# Tuning a minibinder against a Flavobacteriaceae prophage protein

The target is a prophage protein from Flavobacteriaceae, or possibly one domain of it. Its site runs from a polar strand and loop along a helix with a hydrophobic middle and a positively charged end.

Target sequence: MKKTTKNSNPLKIYCDIFGHNYEISKKVTSHVKEYTCKCCKRQLTTNGNGKLTELTPKYQEINAILEKIYARRMVRLQNKTLTSSIY

Starting minibinder, 90 residues: SLLRRARRRFRREYRRLRREIKSDDQQLVLSLMRFLMEVQFENIRDGYYGEARRDLRTLKRMIRSHAKSKSIKRLHREMFNKLLEILAMQ

This is the structural model for those sequences.
Amino acid sequence: MKKTTKNSNPLKIYCDIFGHNYEISKKVTSHVKEYTCKCCKRQLTTNGNGKLTELTPKYQEINAILEKIYARRMVRLQNKTLTSSIY
Amino acid sequence: SLLRRARRRFRREYRRLRREIKSDDQQLVLSLMRFLMEVQFENIRDGYYGEARRDLRTLKRMIRSHAKSKSIKRLHREMFNKLLEILAMQ
Repeated sequence: MKKTTKNSNPLKIYCDIFGHNYEISKKVTSHVKEYTCKCCKRQLTTNGNGKLTELTPKYQEINAILEKIYARRMVRLQNKTLTSSIY
Repeated sequence: SLLRRARRRFRREYRRLRREIKSDDQQLVLSLMRFLMEVQFENIRDGYYGEARRDLRTLKRMIRSHAKSKSIKRLHREMFNKLLEILAMQ
């Protein structure tokens, strides 16, 4: 028997009926997160309005830029806070 | 200072575009531009001029690739030119 694996993920149909179980799969910034359903692996991300949307290749690219620069900034701010505490 | 004035101008225009833009896609681009611009203001304030130039190029590529709103493109061009002028004085 041939198994169809394209366009119709049976687990996604199951999750659409019974509910998705999302967990945070990446913290991109303090406000932007990526989520993955533990069952069907559907992925969502935070959009510009604070709502959840599909994690498309466009969003993946944007989130990669955000993550890199946010992480660099957080390290620098952390060092700055430590310096301020000393005085 | 020129930097503080540029930041105030940017934040005012950002708030206007936040209300004006209806596309979720372009709101995402606007949010990313805001984040990167705030990083630039910090970099220049703190003397990280090379990093500021590099991150301005990253922002320019992002705007070219993803911005469709003429208002976003115009604000980016204005701020890009202002920050390059400030950097040239350093």

Every structure and every change in binding described here is predicted, not measured. Each round makes substitutions in the template, the best binder so far.

## Round 1

Problem: What do p.Gln27Leu and p.Glu42Tyr in helix 2 do together with p.Asp55Trp in helix 3?

Solution: Predicted binding is greatly reduced. In the template, Gln27 touches target Gly48 and Asn49, while Glu42 and Asp55 pair with target Arg73 and Arg72. Losing these salt bridges may be costly, but the variant cannot be reliably placed.

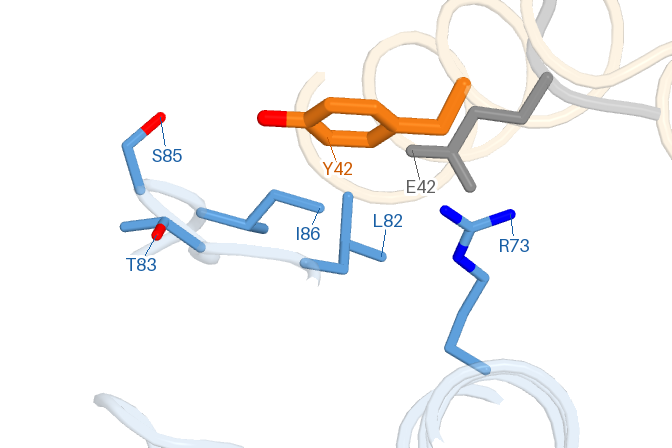
The site of p.Glu42Tyr, with the old side chain gray, the new one orange, and target residues including Arg73 and Leu82 blue. Each close-up shows one of several predicted models, with close polar atoms joined by dashes; the description keeps to bonds found in a majority of the models.

## Round 2

Problem: How do p.Leu28Trp, p.Asn43Asp and p.Arg45Gln, all in helix 2, compare with the template?

Solution: They rank about the same. Trp28 keeps leucine's contacts with target Asn47, Tyr59 and Ile62. Asp43 forms salt bridges with target Arg72 and Arg76, and Gln45 removes a positive charge near target Lys80. Hydrogen bonds lost at the target's Gly48–Asn49 loop may offset this.

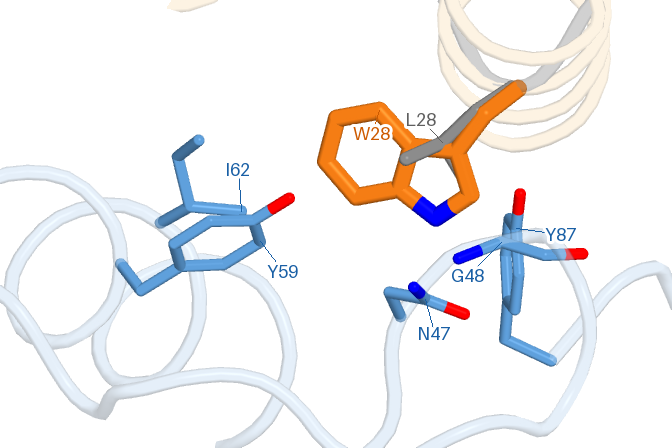
The p.Leu28Trp site near target Asn47, Tyr59 and Ile62, with the old binder overlaid on the new pose.

## Round 3

Problem: What follows from p.Asp24Leu and p.Arg45Trp, at opposite ends of helix 2?

Solution: The design ranks worse. Leucine cannot make Asp24's hydrogen bond to target Asn49, while tryptophan replaces the charge near target Lys80 with bulk. Without a dependable pose, the cause stays open.

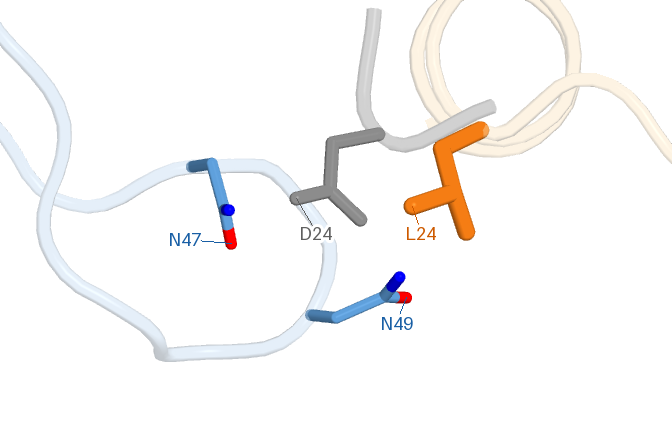
The p.Asp24Leu site beside target Asn47 and Asn49.

## Round 4

Problem: How does the binder respond to p.Leu28Arg and p.Phe35Ile in helix 2, plus p.Glu51His in helix 3?

Solution: Predicted binding is essentially unchanged. Arg28 leaves target Ile62, the smaller Ile35 loses target Leu66 and Ile69, and His51 gives up salt bridges to target Arg72 and Arg76. The binder shifts, and new packing by its Leu36, Val39 and Thr58 may compensate.

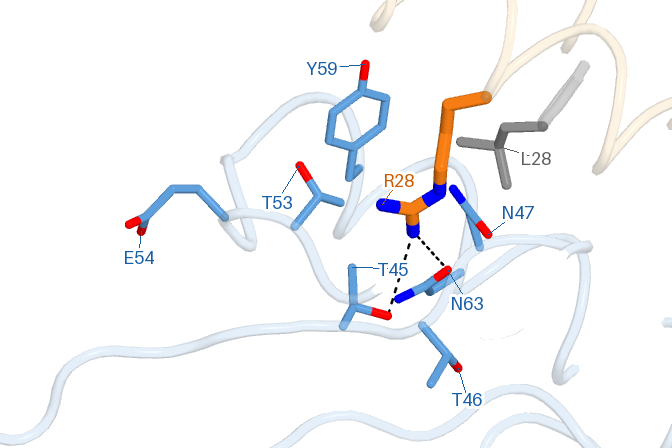
The p.Leu28Arg site with target Asn47, Thr53 and Tyr59.

## Round 5

Problem: What is the effect of p.Asp24Glu with p.Gln27Leu?

Solution: There is no clear predicted gain or loss. Both positions release the target's Gly48–Asn49 loop, while binder Leu36 and Met62 pick up target Ile65, perhaps an even trade.

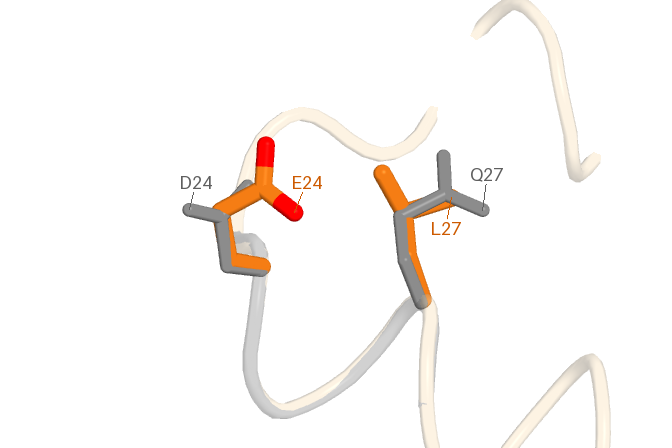
The p.Asp24Glu and p.Gln27Leu sites, old binder overlaid on the new pose, with no target residue near enough to draw.

## Round 6

Problem: Where do p.Leu36Ala in helix 2 and p.His66Leu in helix 3 leave the design?

Solution: It ranks worse. Leu36 rests against target Ile69 in the template, and His66 against target Lys58 and Ile62. Alanine may be too short to preserve that packing, though no trustworthy pose supports this.

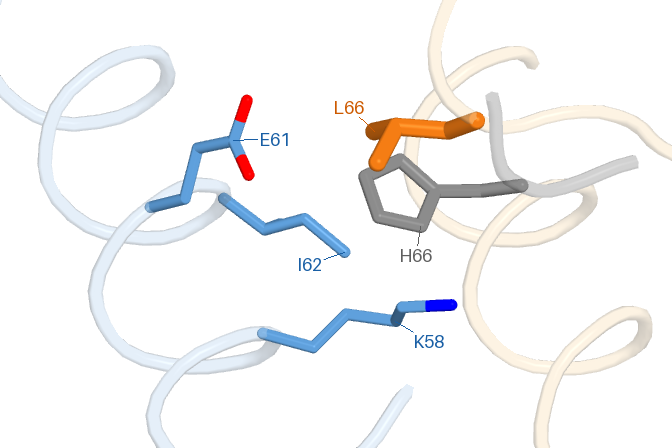
The p.His66Leu site facing target Lys58, Glu61 and Ile62.

## Round 7

Problem: What happens with p.Phe35Tyr, p.Asn43Ser and p.Asp55Leu?

Solution: The ranking holds about level. Tyr35 keeps target Leu66 but loses target Ile69 and Tyr70, and Ser43 preserves the hydrogen bond to target Arg76. Leu55 exchanges the salt bridge to target Arg72 for contact with target Ile69, so hydrophobic packing may partly replace charge pairing.

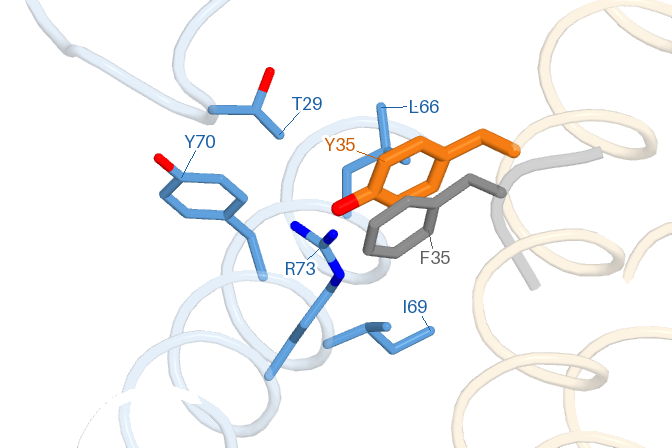
The p.Phe35Tyr site among target Leu66, Ile69 and Tyr70.

## Round 8

Problem: How do p.Asp24Gln and p.His66Phe fare?

Solution: The pair is predicted to impair binding. It alters the hydrogen-bond partner of target Asn49 and puts a nonpolar ring where histidine meets target Lys58 and Ile62. The pose is uncertain, and either substitution could be responsible.

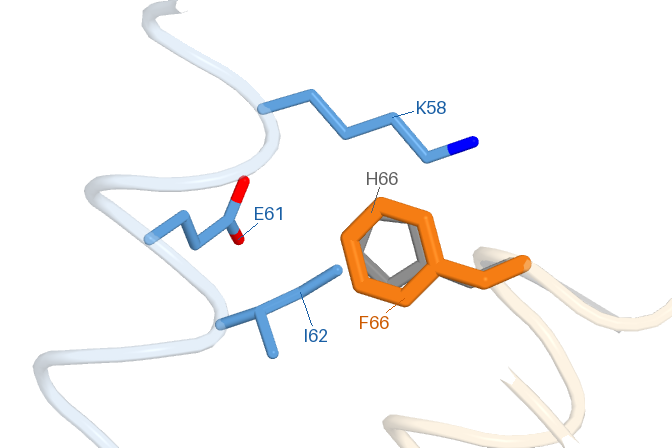
The p.His66Phe site with target Lys58, Glu61 and Ile62.

## Round 9

Problem: What comes of p.Asp24Tyr, p.Asp25Tyr and p.Gln27Tyr, early in helix 2?

Solution: The result is a predicted loss. Large rings replace polar residues that meet the target loop, and Asp25's salt bridge to target Lys58 becomes impossible. Crowding or lost charge could explain it, but no reliable pose emerges.

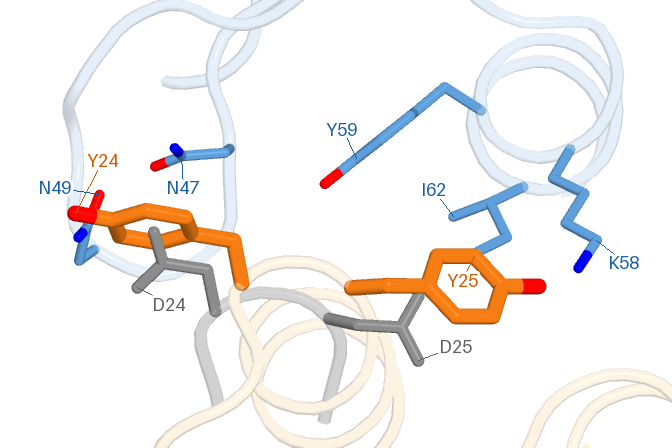
The p.Asp24Tyr and p.Asp25Tyr sites near target Asn49, Lys58 and Tyr59.

## Round 10

Problem: How does p.Leu28Phe combined with p.Leu36Ile rank?

Solution: It ranks far better and becomes the template. Phe28 retains target Asn47, Tyr59 and Ile62 and also reaches target Thr45, while Ile36 stays on target Ile69. Binder Asp25 gains a hydrogen bond to target Tyr59, and binder Val39 meets target Arg73. Fuller packing is a plausible cause, though neither substitution is tested alone.

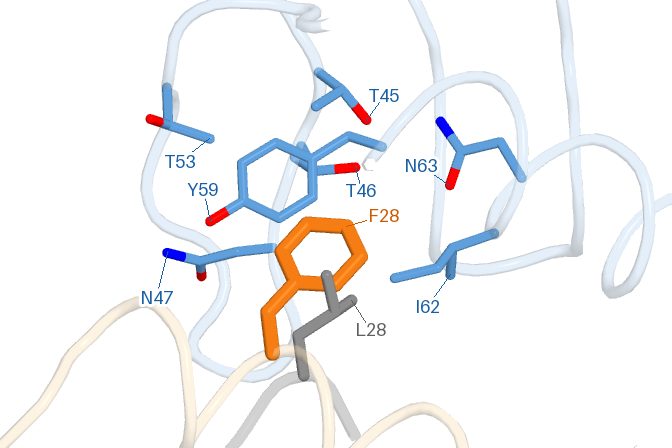
The p.Leu28Phe site among target Thr45, Asn47, Tyr59 and Ile62.

## Round 11

Problem: What do p.Phe28Tyr and p.Ile36Glu do to this template?

Solution: They bring a large predicted loss. Tyr28 keeps the ring's contacts and adds a hydrogen bond to target Asn63. Glu36, however, sets a charge against hydrophobic target Ile69, and stripping water from that carboxylate may be the greater cost.

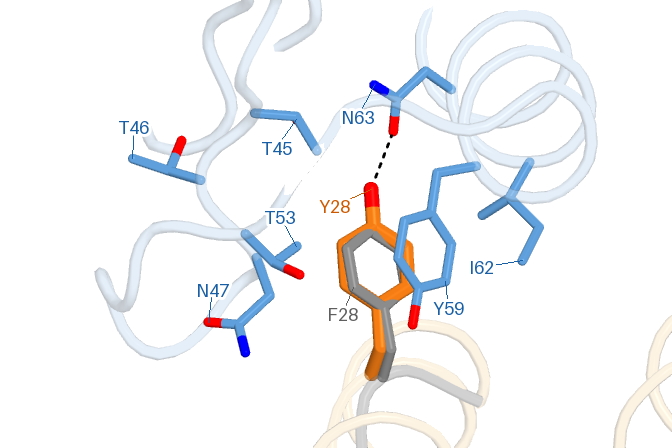
The p.Phe28Tyr site with target Thr53, Tyr59 and Asn63.

## Round 12

Problem: What is predicted for p.Phe35Trp with p.Ile36Ser?

Solution: The variant ranks far worse. Trp35 touches the same target residues as phenylalanine, but small, polar Ser36 loses target Ile69. This suggests that position 36 needs hydrophobic bulk, although tryptophan may contribute to the loss.

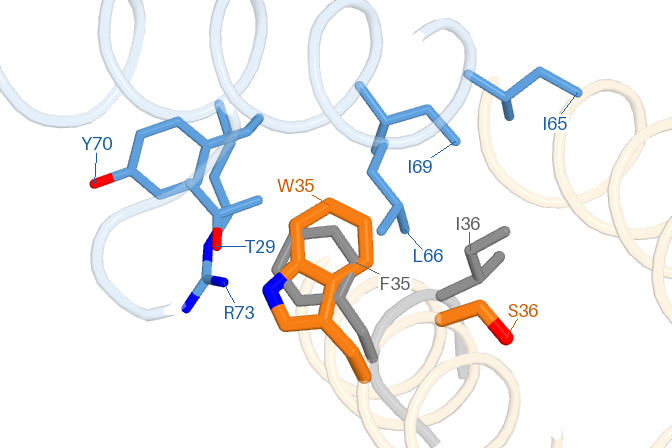
The p.Phe35Trp and p.Ile36Ser sites by target Leu66, Ile69 and Tyr70.

## Round 13

Problem: How do p.Asp25Pro and p.Asp55Ser affect the design?

Solution: Predicted binding is sharply reduced. Salt bridges to target Lys58 and Arg72 disappear, as does the hydrogen bond to target Tyr59, and the binder moves. The aspartates may help hold it in register, and proline could also disturb helix 2.

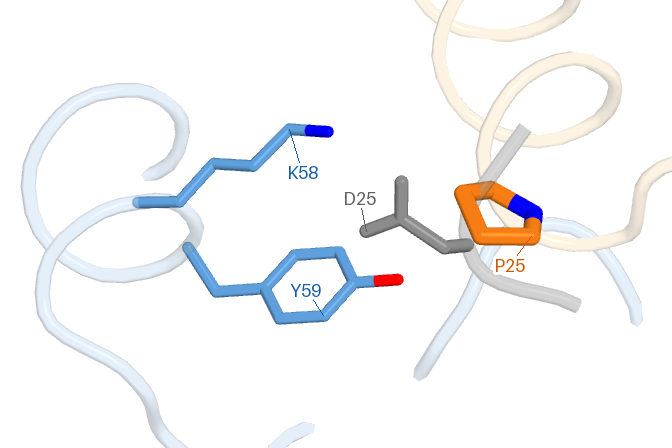
The p.Asp25Pro site beside target Lys58 and Tyr59.

## Round 14

Problem: What results from p.Leu32Lys and p.Ile36Leu, midway along helix 2?

Solution: Predicted binding is improved, making this the template. Lys32 keeps leucine's packing against target Ile62 and Leu66 and adds a hydrogen bond to the backbone of target Thr46. Its hydrocarbon stem and amino tip seem suited to this boundary. Leu36 may also help, spreading from target Ile69 onto target Ile65 and Leu66.

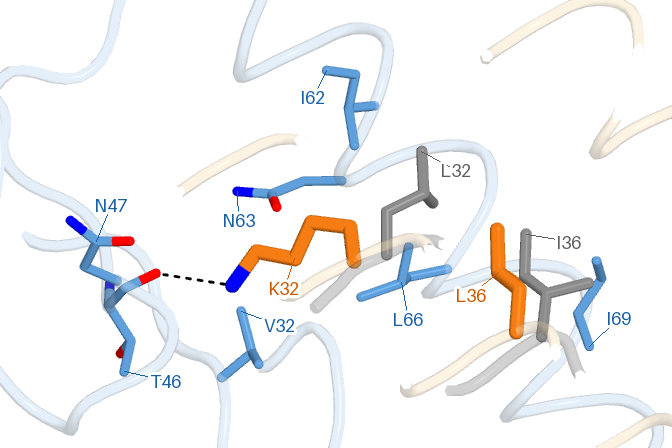
The p.Leu32Lys and p.Ile36Leu sites with target Thr46, Ile62, Leu66 and Ile69.

## Round 15

Problem: How do p.Asp24Glu, p.Phe28Asn and p.Leu36Ile perform together?

Solution: They are predicted to improve binding and are carried forward. The longer Glu24 hydrogen-bonds to target Asn47, which aspartate only grazes. Asn28 gives up some ring contacts but bonds to the backbone of target Gly48, as does binder Arg18. Ile36 loses target Ile65. The polar bonds may outweigh the lost packing.

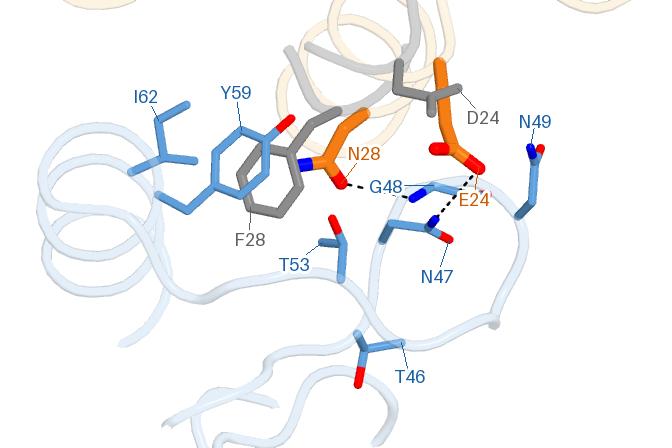
The p.Phe28Asn and p.Asp24Glu sites near target Asn47, Gly48 and Tyr59.

## Round 16

Problem: What is the net effect of p.Asn28Tyr, p.Lys32Ala and p.Asp55Asn?

Solution: Predicted binding is about the same, so the template stays. Tyr28 hydrogen-bonds to target Thr45, Asn63 and the Thr46 backbone. Short Ala32 retains only target Leu66, and neutral Asn55 drops the salt bridge to target Arg72. These changes may cancel.

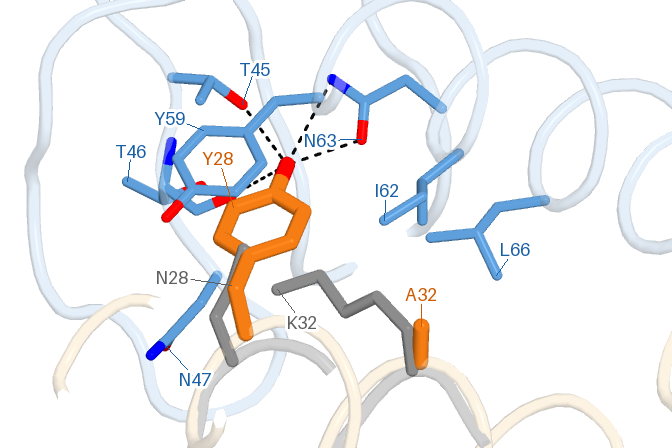
The p.Asn28Tyr and p.Lys32Ala sites with target Thr45, Thr46, Asn63 and Leu66.

## Round 17

Problem: How do the neighbouring p.Asn28Gln and p.Val29Ile rank?

Solution: They rank worse. Gln28 still touches target Asn47 and Tyr59, but the bonds from binder positions 28 and 18 to target Gly48 are gone. Ile29, like valine, only brushes target Lys58 and Ile62, so glutamine's extra length is the likelier cause.

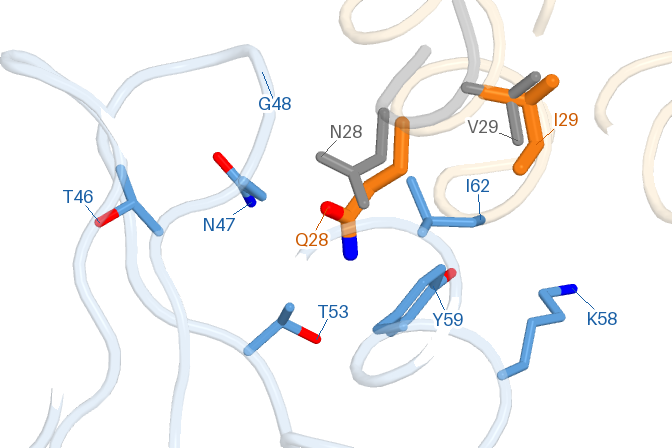
The p.Asn28Gln and p.Val29Ile sites near target Gly48, Lys58 and Tyr59.

## What the predictions favor

The best design comes from round 15. It ranks far better than the start and differs from it by p.Asp24Glu, p.Leu28Asn, p.Leu32Lys and p.Leu36Ile.

Final sequence: SLLRRARRRFRREYRRLRREIKSEDQQNVLSKMRFIMEVQFENIRDGYYGEARRDLRTLKRMIRSHAKSKSIKRLHREMFNKLLEILAMQ

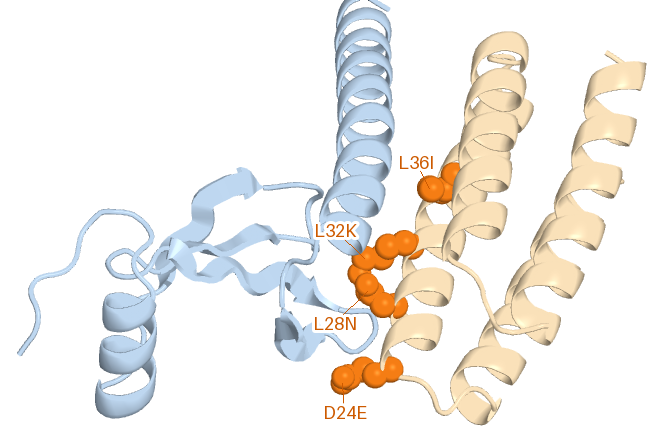
The final complex, target pale blue and binder pale orange, with side chains that differ from the start as orange spheres.

Binder helix 2 carries most of the interface. Against the target's hydrophobic middle, the predictions favor leucine or isoleucine at position 36, beside Phe35 and Val39. Toward the strand and loop, they favor Glu24, Asn28 and Lys32 together, with lengths suited to hydrogen bonding. Position 28 also accommodates aromatic rings.

Acidic binder residues at 25, 42, 46, 51 and 55 complement the target's lysines and arginines, although the charge at 51 or 55 can be traded when other contacts form. The predictions discourage removing several acids together, placing small or charged residues at 36, clustering tyrosines early in helix 2, and replacing His66 with a hydrophobic residue. Each preference is inferred from substitutions made in combination.